The starting design was a 115-residue nanobody (VHH) seated against a mostly helical face of ribonuclease VapC from the Microgenomates group.

Target sequence: MDKFLIDSDIIIWYLKGRDKEVQLLEELSRKGELFTSVVTIAEIRAGLTKDAKKIIRELKNIFKPLDITEEIAELTGEFKQKYKLDIADMFIAATAVVNKLTLVTYNKKHFSMPQIKLYSVSTPR

Starting nanobody: QVQLVESGGALVQPGGSLRLSCAASGFTVSDGLARWYRQAPGKEREWVAGMLGVVGKSSYEDSVKGRFTISRDDARNTVYLQMNSLKPEDTAVYYCNVLYRGQYWGQGTQVTVSS

Backbone model:
């Protein structure tokens, strides 16, 4: 059974009820377990004004949140040094590698590391 | 312990209406993603409708849009599927499903649309 790490853009569109992301997450939930990073939770929380506590609680019940461990933090630093991309993306990459998760993202070009397994998603309409 | 119990399945004529119920226990249904699936004889189980938890947005499979409505009653911890303008192709076993720290399924309730 697969394990999927869902990045913030997909979760944000899901929360807005956009059909593509609702259908994608329905499909993925049948194929395996859904995870998110505490980094993603922070990004989502930063954009919420109304009902933030309720929305974050729902996210934690649907997507299992993964903490930043010392191992993830160290690998994040290695990725940042090597790829010189946004540190939030490097945390997501490191979380996927350490926890052996398939990353689900629209931003595939930021996740070219050979250690990462990417799930094939279409560009949003 | 999470449990889901469907009810309301029946034999109805084409054009008729039914309301299915899914009573949940062991968790608060609005804290997860509530869904209805159906399985016709000889076919794979298919998604019919879903309701986002606290934000309350609903989504539907194309063939049921405008005819089916998913809803919930938080006081009764129950999810509903209102089915109007029923057609013979809606004949199936209907299953309640909730995504809440894992997936949970009910036992199913039979809906038969026939004259």
């Amino acid at each position: 059974m697969d394990k999927f790490l869902i990045d913030s853009d997909i979760i944000i569109w899901y929360l807005k009820g956009r059909d593509k992301e609702v259908q994608l997450l329905e499909e993925l939930s049948r194929k395996g377990e859904l995870f998110t990073s505490v980094v993603t939770i922070a990004e989502i929380r930063a954009g919420l004004t109304k009902d933030a506590k309720k929305i974050i609680r729902e996210l934690k019940n649907i997507f299992k949140p993964l903490d930043i461990t010392e191992e993830i933090a160290e690998l994040t630093g290695e990725f940042k040094q090597k790829y010189k991309l946004d540190i939030a993306d490097m945390f997501i990459a490191a979380t996927a590698v350490v926890n052996k998760l398939t990353l689900v993202t629209y931003n595939k070009k930021h996740f070219s590391m050979p250690q990462i397994k990417l799930y094939s998603v279409s560009t949003p309409r | 312990q999470v449990q889901l119990v469907e009810s309301g399945g029946a034999l109805v004529q084409p054009g008729g209406s039914l309301r299915l119920s899914c009573a949940a226990s062991g968790f608060t249904v609005s804290d997860g993603l509530a869904r209805w699936y159906r399985q016709a004889p000889g076919k794979e189980r298919e998604w019919v409708a879903g309701m986002l938890g606290v934000v309350g947005k609903s989504s539907y499979e194309d063939s049921v849009k405008g005819r089916f409505t998913i809803s919930r009653d938080d006081a009764r911890n129950t999810v509903y599927l209102q089915m109007n303008s029923l057609k013979p192709e809606d004949t199936a076993v209907y299953y309640c499903n909730v995504l809440y720290r894992g997936q949970y399924w009910g036992q199913g309730t039979q809906v038969t649309v026939s004259s």

Residues were numbered sequentially along each chain, without an antibody scheme. The nanobody's CDR2 loop stretched from target Tyr14 and Val22 to Ile55 and Glu58. CDR1 and CDR3 converged on target Asn61, while framework residues met target Glu26 and Arg30. All structures and binding outcomes came from computation, and none was measured. Each variant was compared with the parent sequence, the best design at that point.

The first swap, L52F, replaced a CDR2 leucine that rested against target Tyr14. It was predicted to be highly favorable for binding and was kept. Phe52 retained that contact and also reached target Val22, Leu25, Glu26 and Ile62, suggesting that the ring filled a largely hydrophobic patch that leucine could not span. Binder Trp47 also replaced Tyr37 as a hydrogen-bond partner of target Glu26.

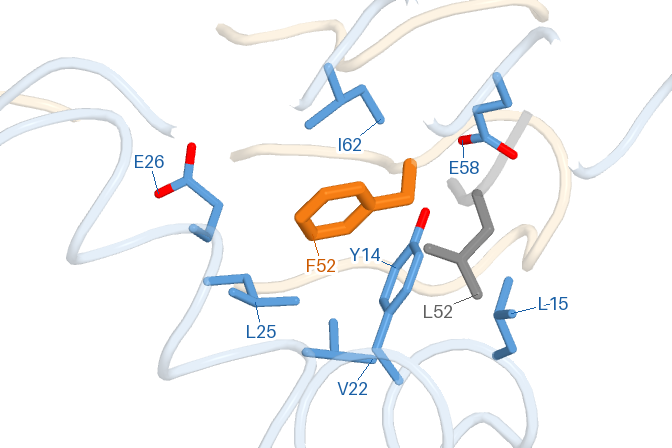
L52F, with the old side chain in gray, the new one in orange, and target residues including Tyr14, Val22, Leu25 and Ile62 in blue. These views use one predicted model apiece and draw its polar contacts as dashes; some don't hold up in repeat predictions, and the text doesn't count them.

D31E lengthened a CDR1 aspartate that formed a salt bridge with target Arg57 and a backbone hydrogen bond to Asn61. In the model, this variant engaged the target more strongly than the parent sequence did, and it was carried forward. Glu31 preserved both bonds and added packing against target Lys54 and Arg57, probably through the reach of its extra methylene.

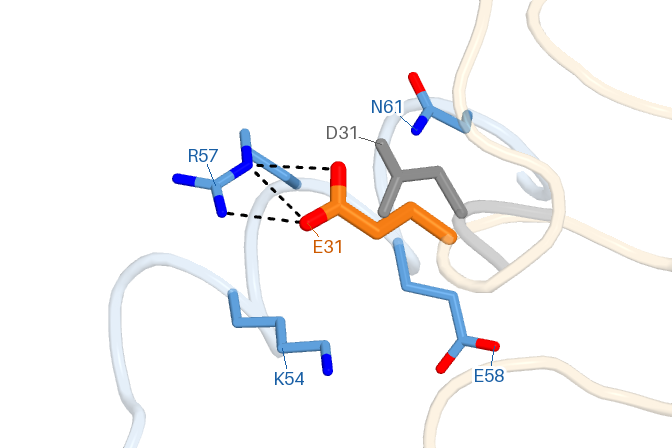
D31E beside target Lys54, Arg57, Glu58 and Asn61.

K57Q changed a CDR2 lysine that paired with target Asp19, hydrogen-bonded to the Gly17 backbone and lay against Val22. The variant was predicted to bind much worse. Glutamine still reached target Gly17 and Val22 but could not form the salt bridge, which suggested that the positive charge mattered.

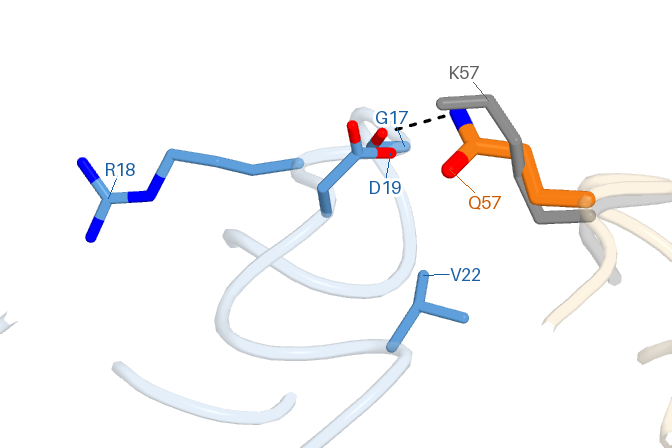
K57Q near target Gly17, Asp19 and Val22.

G53D/Y100F altered a CDR2 glycine whose backbone bonded to target Glu58 and a CDR3 tyrosine that touched target Asn61. Carrying both swaps, the binder was greatly impaired in predicted binding. Phe100 kept its contact, whereas Asp53 had no stable partner and binder Phe52 lost target Leu25 and Ile62. An acid near target Glu58 was a plausible cause, although neither swap was tested alone.

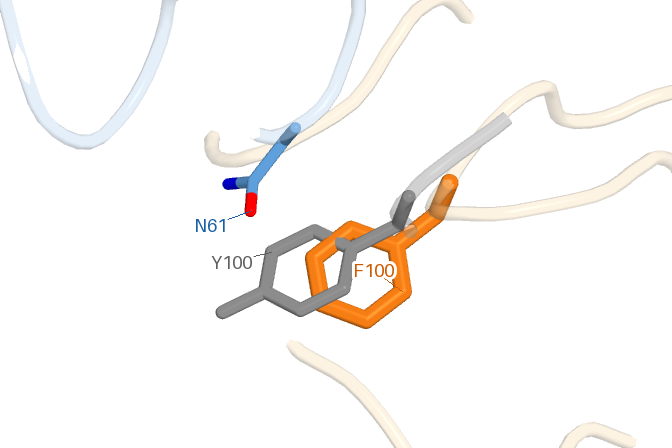
The Y100F swap beside target Asn61.

R101Y replaced a CDR3 arginine that held target Asn61 through a backbone-to-backbone hydrogen bond, a second hydrogen bond and packing. In the prediction, this variant looked like a worse binder than the parent sequence. Only the backbone bond survived, so the flexible, polar arginine side chain apparently supplied something the ring could not.

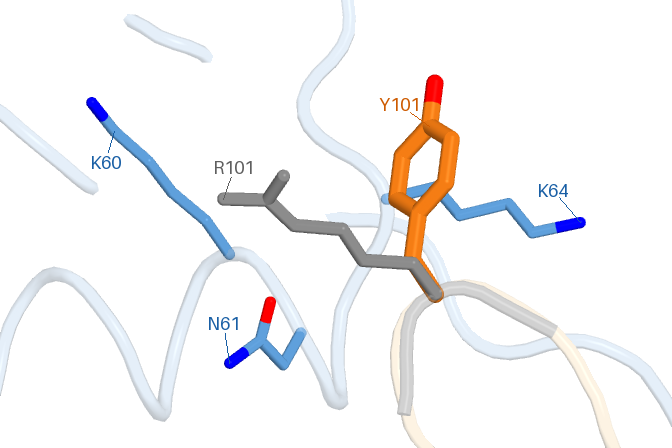
R101Y near target Lys60, Asn61 and Lys64.

S59N enlarged a CDR2 serine that only grazed target Glu26. The swap was computed to be roughly neutral for binding and was not kept. Asn59 lay against target Gln23 and Glu26, but touching these polar side chains seemed to bring little net benefit.

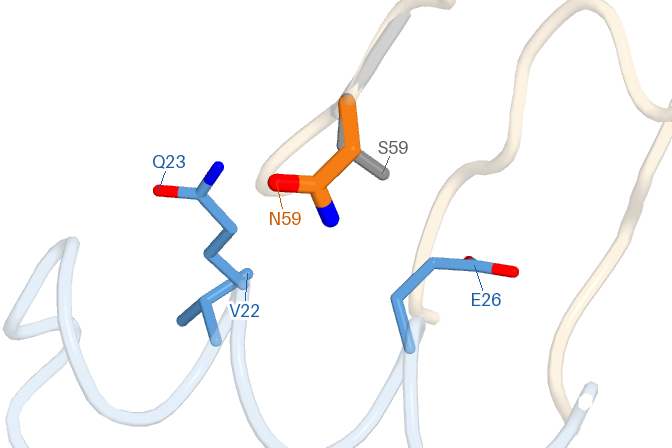
S59N beside target Val22, Gln23 and Glu26.

G32M added a side chain to a CDR1 glycine in marginal contact with target Glu58 and Ile62. The modelled variant engaged the target far less strongly than the parent sequence did. Met32 reached target Asn61 and CDR3 gained hydrogen bonds, but binder Leu33, Phe52 and Val55 each lost packing. The long side chain may have crowded its neighbors out of position.

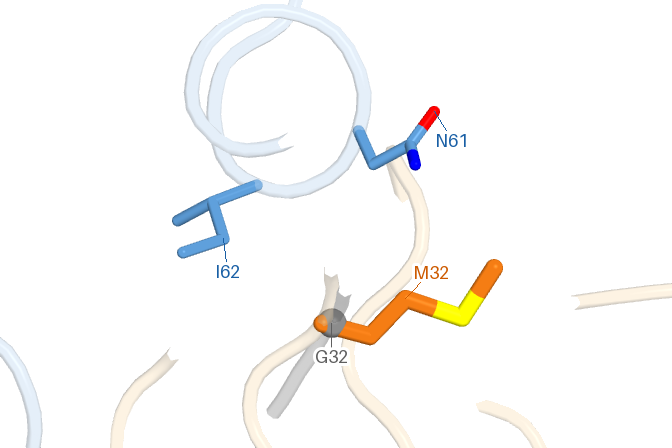
G32M next to target Asn61 and Ile62.

L99Y exchanged a CDR3 leucine that leaned on target Ile62. The variant was expected to bind much worse. Tyr99 kept that contact, added target Ser29 and Leu34, and hydrogen-bonded to the Leu34 backbone. However, binder Gly53 lost its bond to target Glu58, and binder Leu33 and Val54 lost packing, so accommodating the ring probably cost more than it gained.

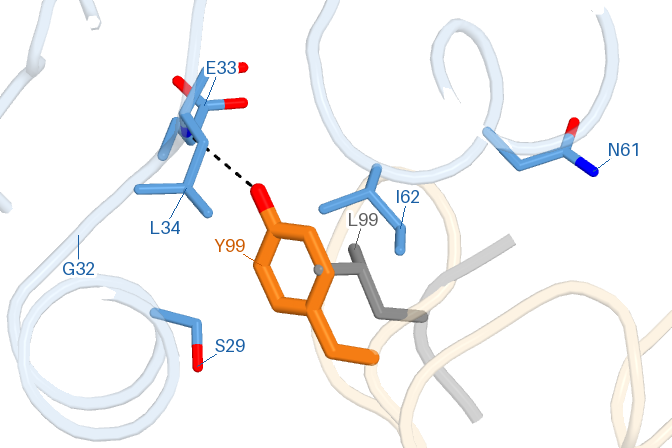
L99Y among target Ser29, Leu34, Asn61 and Ile62.

G53N replaced the CDR2 glycine bonded to target Glu58, this time with an uncharged residue. With this swap, predicted binding was severely impaired relative to the parent sequence. Like Asp53, Asn53 made no lasting contact, and binder Phe52 again lost target Leu25 and Ile62. Charge alone therefore seemed an insufficient explanation, and the loop likely needed glycine's small size or backbone freedom.

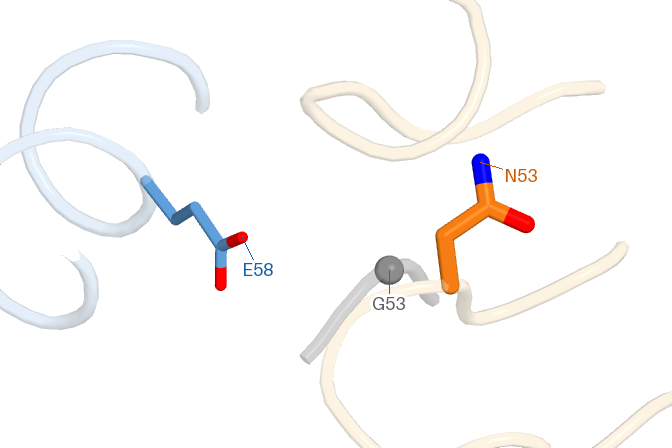
G53N beside target Glu58.

S59H put a ring in place of the CDR2 serine that brushed target Glu26. The computed variant looked like a much worse binder than the parent sequence. His59 settled against target Val22, while binder Val54 lost target Ile55. The ring may have been bulky enough to disturb the seating of the loop.

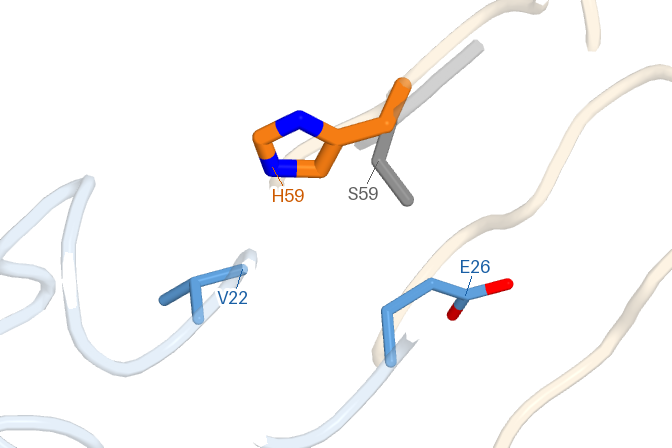
S59H near target Val22 and Glu26.

G32V/A34M changed two CDR1 residues, the glycine that skimmed target Glu58 and Ile62 and an alanine with no stable target contact. The pair was predicted to be favorable for binding and entered the parent sequence. Val32 only lightly touched target Glu58, Asn61 and Ile62, and Met34 had no consistent partner, so the contacts did not explain the gain. Better internal support for the loop was possible, but neither swap could be credited separately.

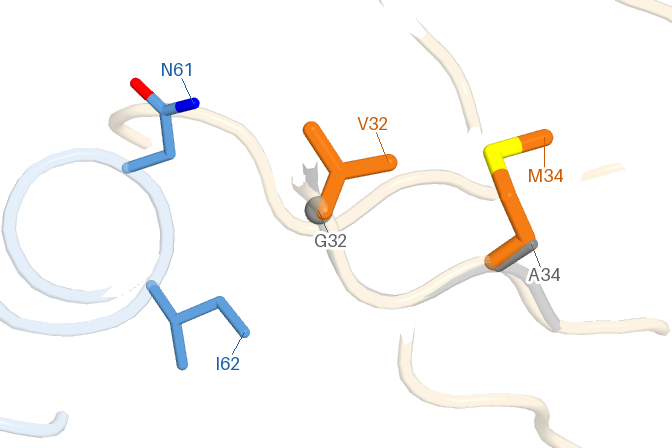
G32V/A34M with target Asn61 and Ile62.

L33F enlarged a CDR1 leucine that lay against target Glu26 and Ile62. In the model, the variant engaged the target much more weakly than the parent sequence did. Phe33 touched the same residues, leaving the loss unexplained by contacts, though a rigid ring may have fitted the space poorly.

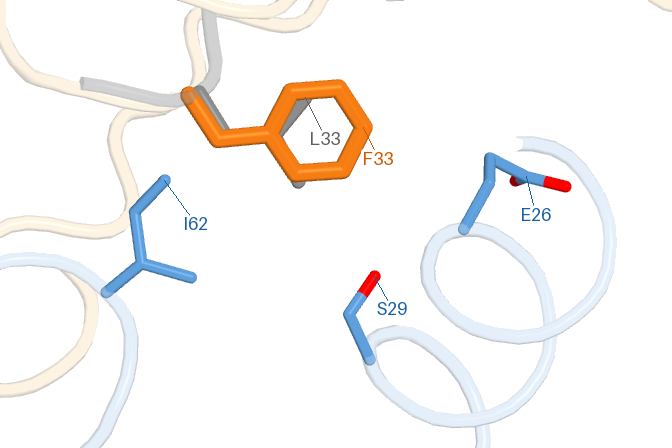
L33F beside target Glu26, Ser29 and Ile62.

R35S/V55I replaced a CDR1 arginine that touched target Glu26 and hydrogen-bonded to Ser29, along with a CDR2 valine that rested on target Tyr14 and Leu15. Carrying this pair, the binder was greatly impaired in computed binding. Ser35 lost the arginine's contacts, Ile55 moved to target Lys16, and binder Trp47 and Phe52 lost some packing. Either swap could have loosened the interface.

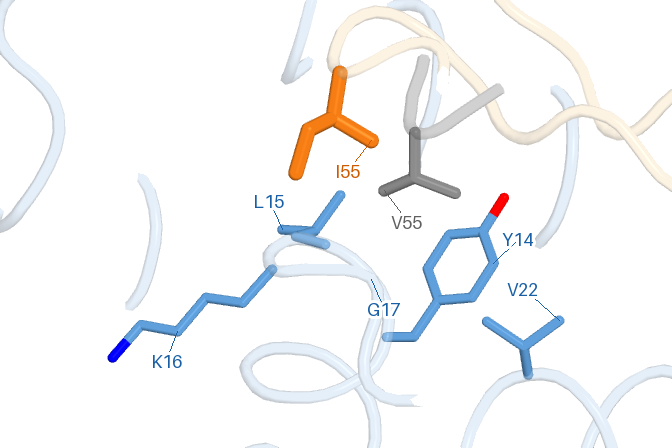
The V55I swap near target Tyr14, Leu15 and Lys16.

L33E introduced an acid where the CDR1 leucine met target Glu26 and Ile62. As modelled, the variant looked like a far worse binder than the parent sequence. The nanobody shifted on the target, with Glu33 now touching and hydrogen-bonding to target Tyr14, and binder Trp47 losing its bond to target Glu26. A carboxylate was probably ill suited to a site between an acidic and a hydrophobic residue.

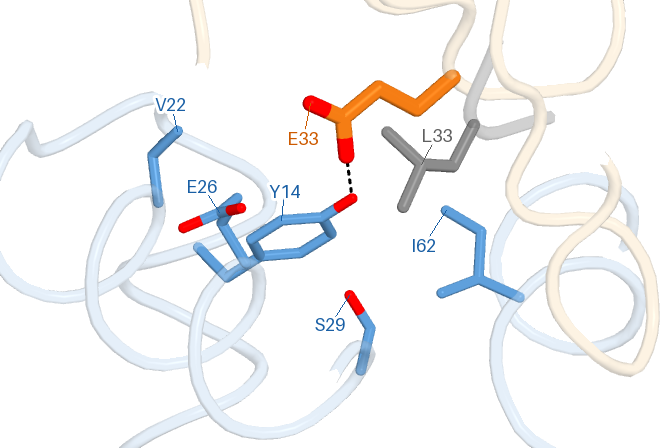
L33E among target Tyr14, Glu26 and Ile62.

L33M substituted a flexible, unbranched side chain for the same leucine between target Glu26 and Ile62. The swap was predicted to be unfavorable for binding. Met33 contacted target Tyr14, Leu25 and Ile62, while binder Phe52 lost the latter two and binder Gly53 lost its hydrogen bond. Methionine appeared to compete with the phenylalanine for the same patch.

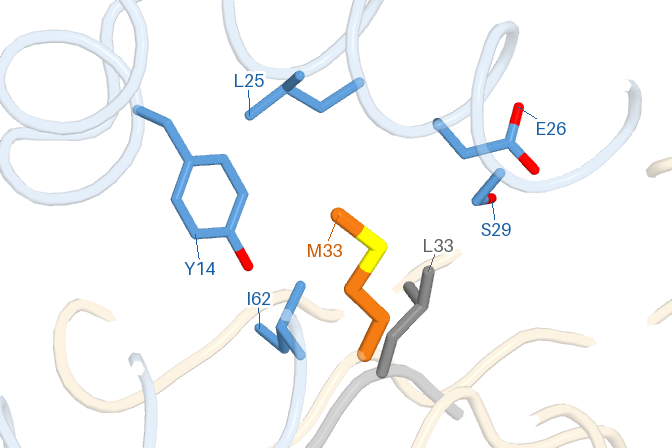
L33M among target Tyr14, Leu25, Glu26 and Ile62.

S59A removed the hydroxyl from the CDR2 serine at the edge of target Glu26. The variant was predicted to bind about as well as the parent sequence, which was retained. Ala59 made the same faint contact, suggesting that the hydroxyl contributed little.

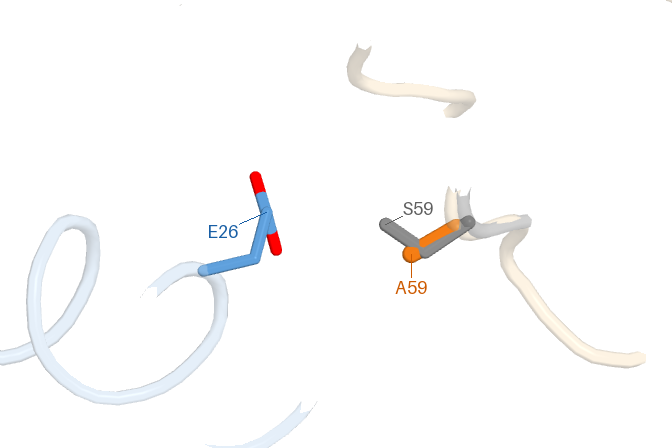
S59A beside target Glu26.

The best design overall carried D31E/G32V/A34M/L52F. It was predicted to bind far better than the starting design, and its interface was modelled with confidence.

Final nanobody: QVQLVESGGALVQPGGSLRLSCAASGFTVSEVLMRWYRQAPGKEREWVAGMFGVVGKSSYEDSVKGRFTISRDDARNTVYLQMNSLKPEDTAVYYCNVLYRGQYWGQGTQVTVSS

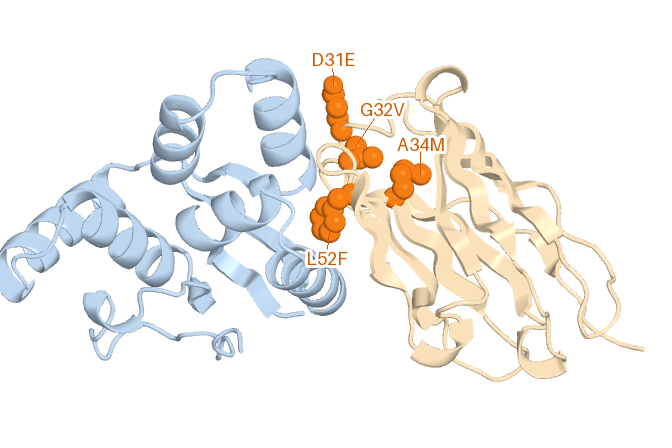
The final complex, with the target in pale blue, the binder in pale orange, and the side chains that differed from the start as orange spheres.

The predictions favored a binder with phenylalanine at position 52, covering the target patch around Tyr14, Val22, Leu25 and Ile62, and leucines at 33 and 99 sharing target Ile62. Around this core they favored complementary charges, with binder Glu31 facing target Arg57 and binder Lys57 facing target Asp19. Binder Gly53 bonded to target Glu58, binder Arg101 held target Asn61, and the binder's Val32 and Met34 helped as a pair. Binder Arg35 and Val55 were better retained, although they were only changed together, while position 59 accepted serine, alanine or asparagine.

The predictions disfavored aspartate or asparagine at binder position 53, methionine at 32 or 33, an acid at 33, loss of charge at 57, and rings at 33, 59, 99 or 101. After L52F, no variant that reduced the packing of binder Phe52 or broke the Gly53 backbone bond improved predicted binding, whatever new contacts it made.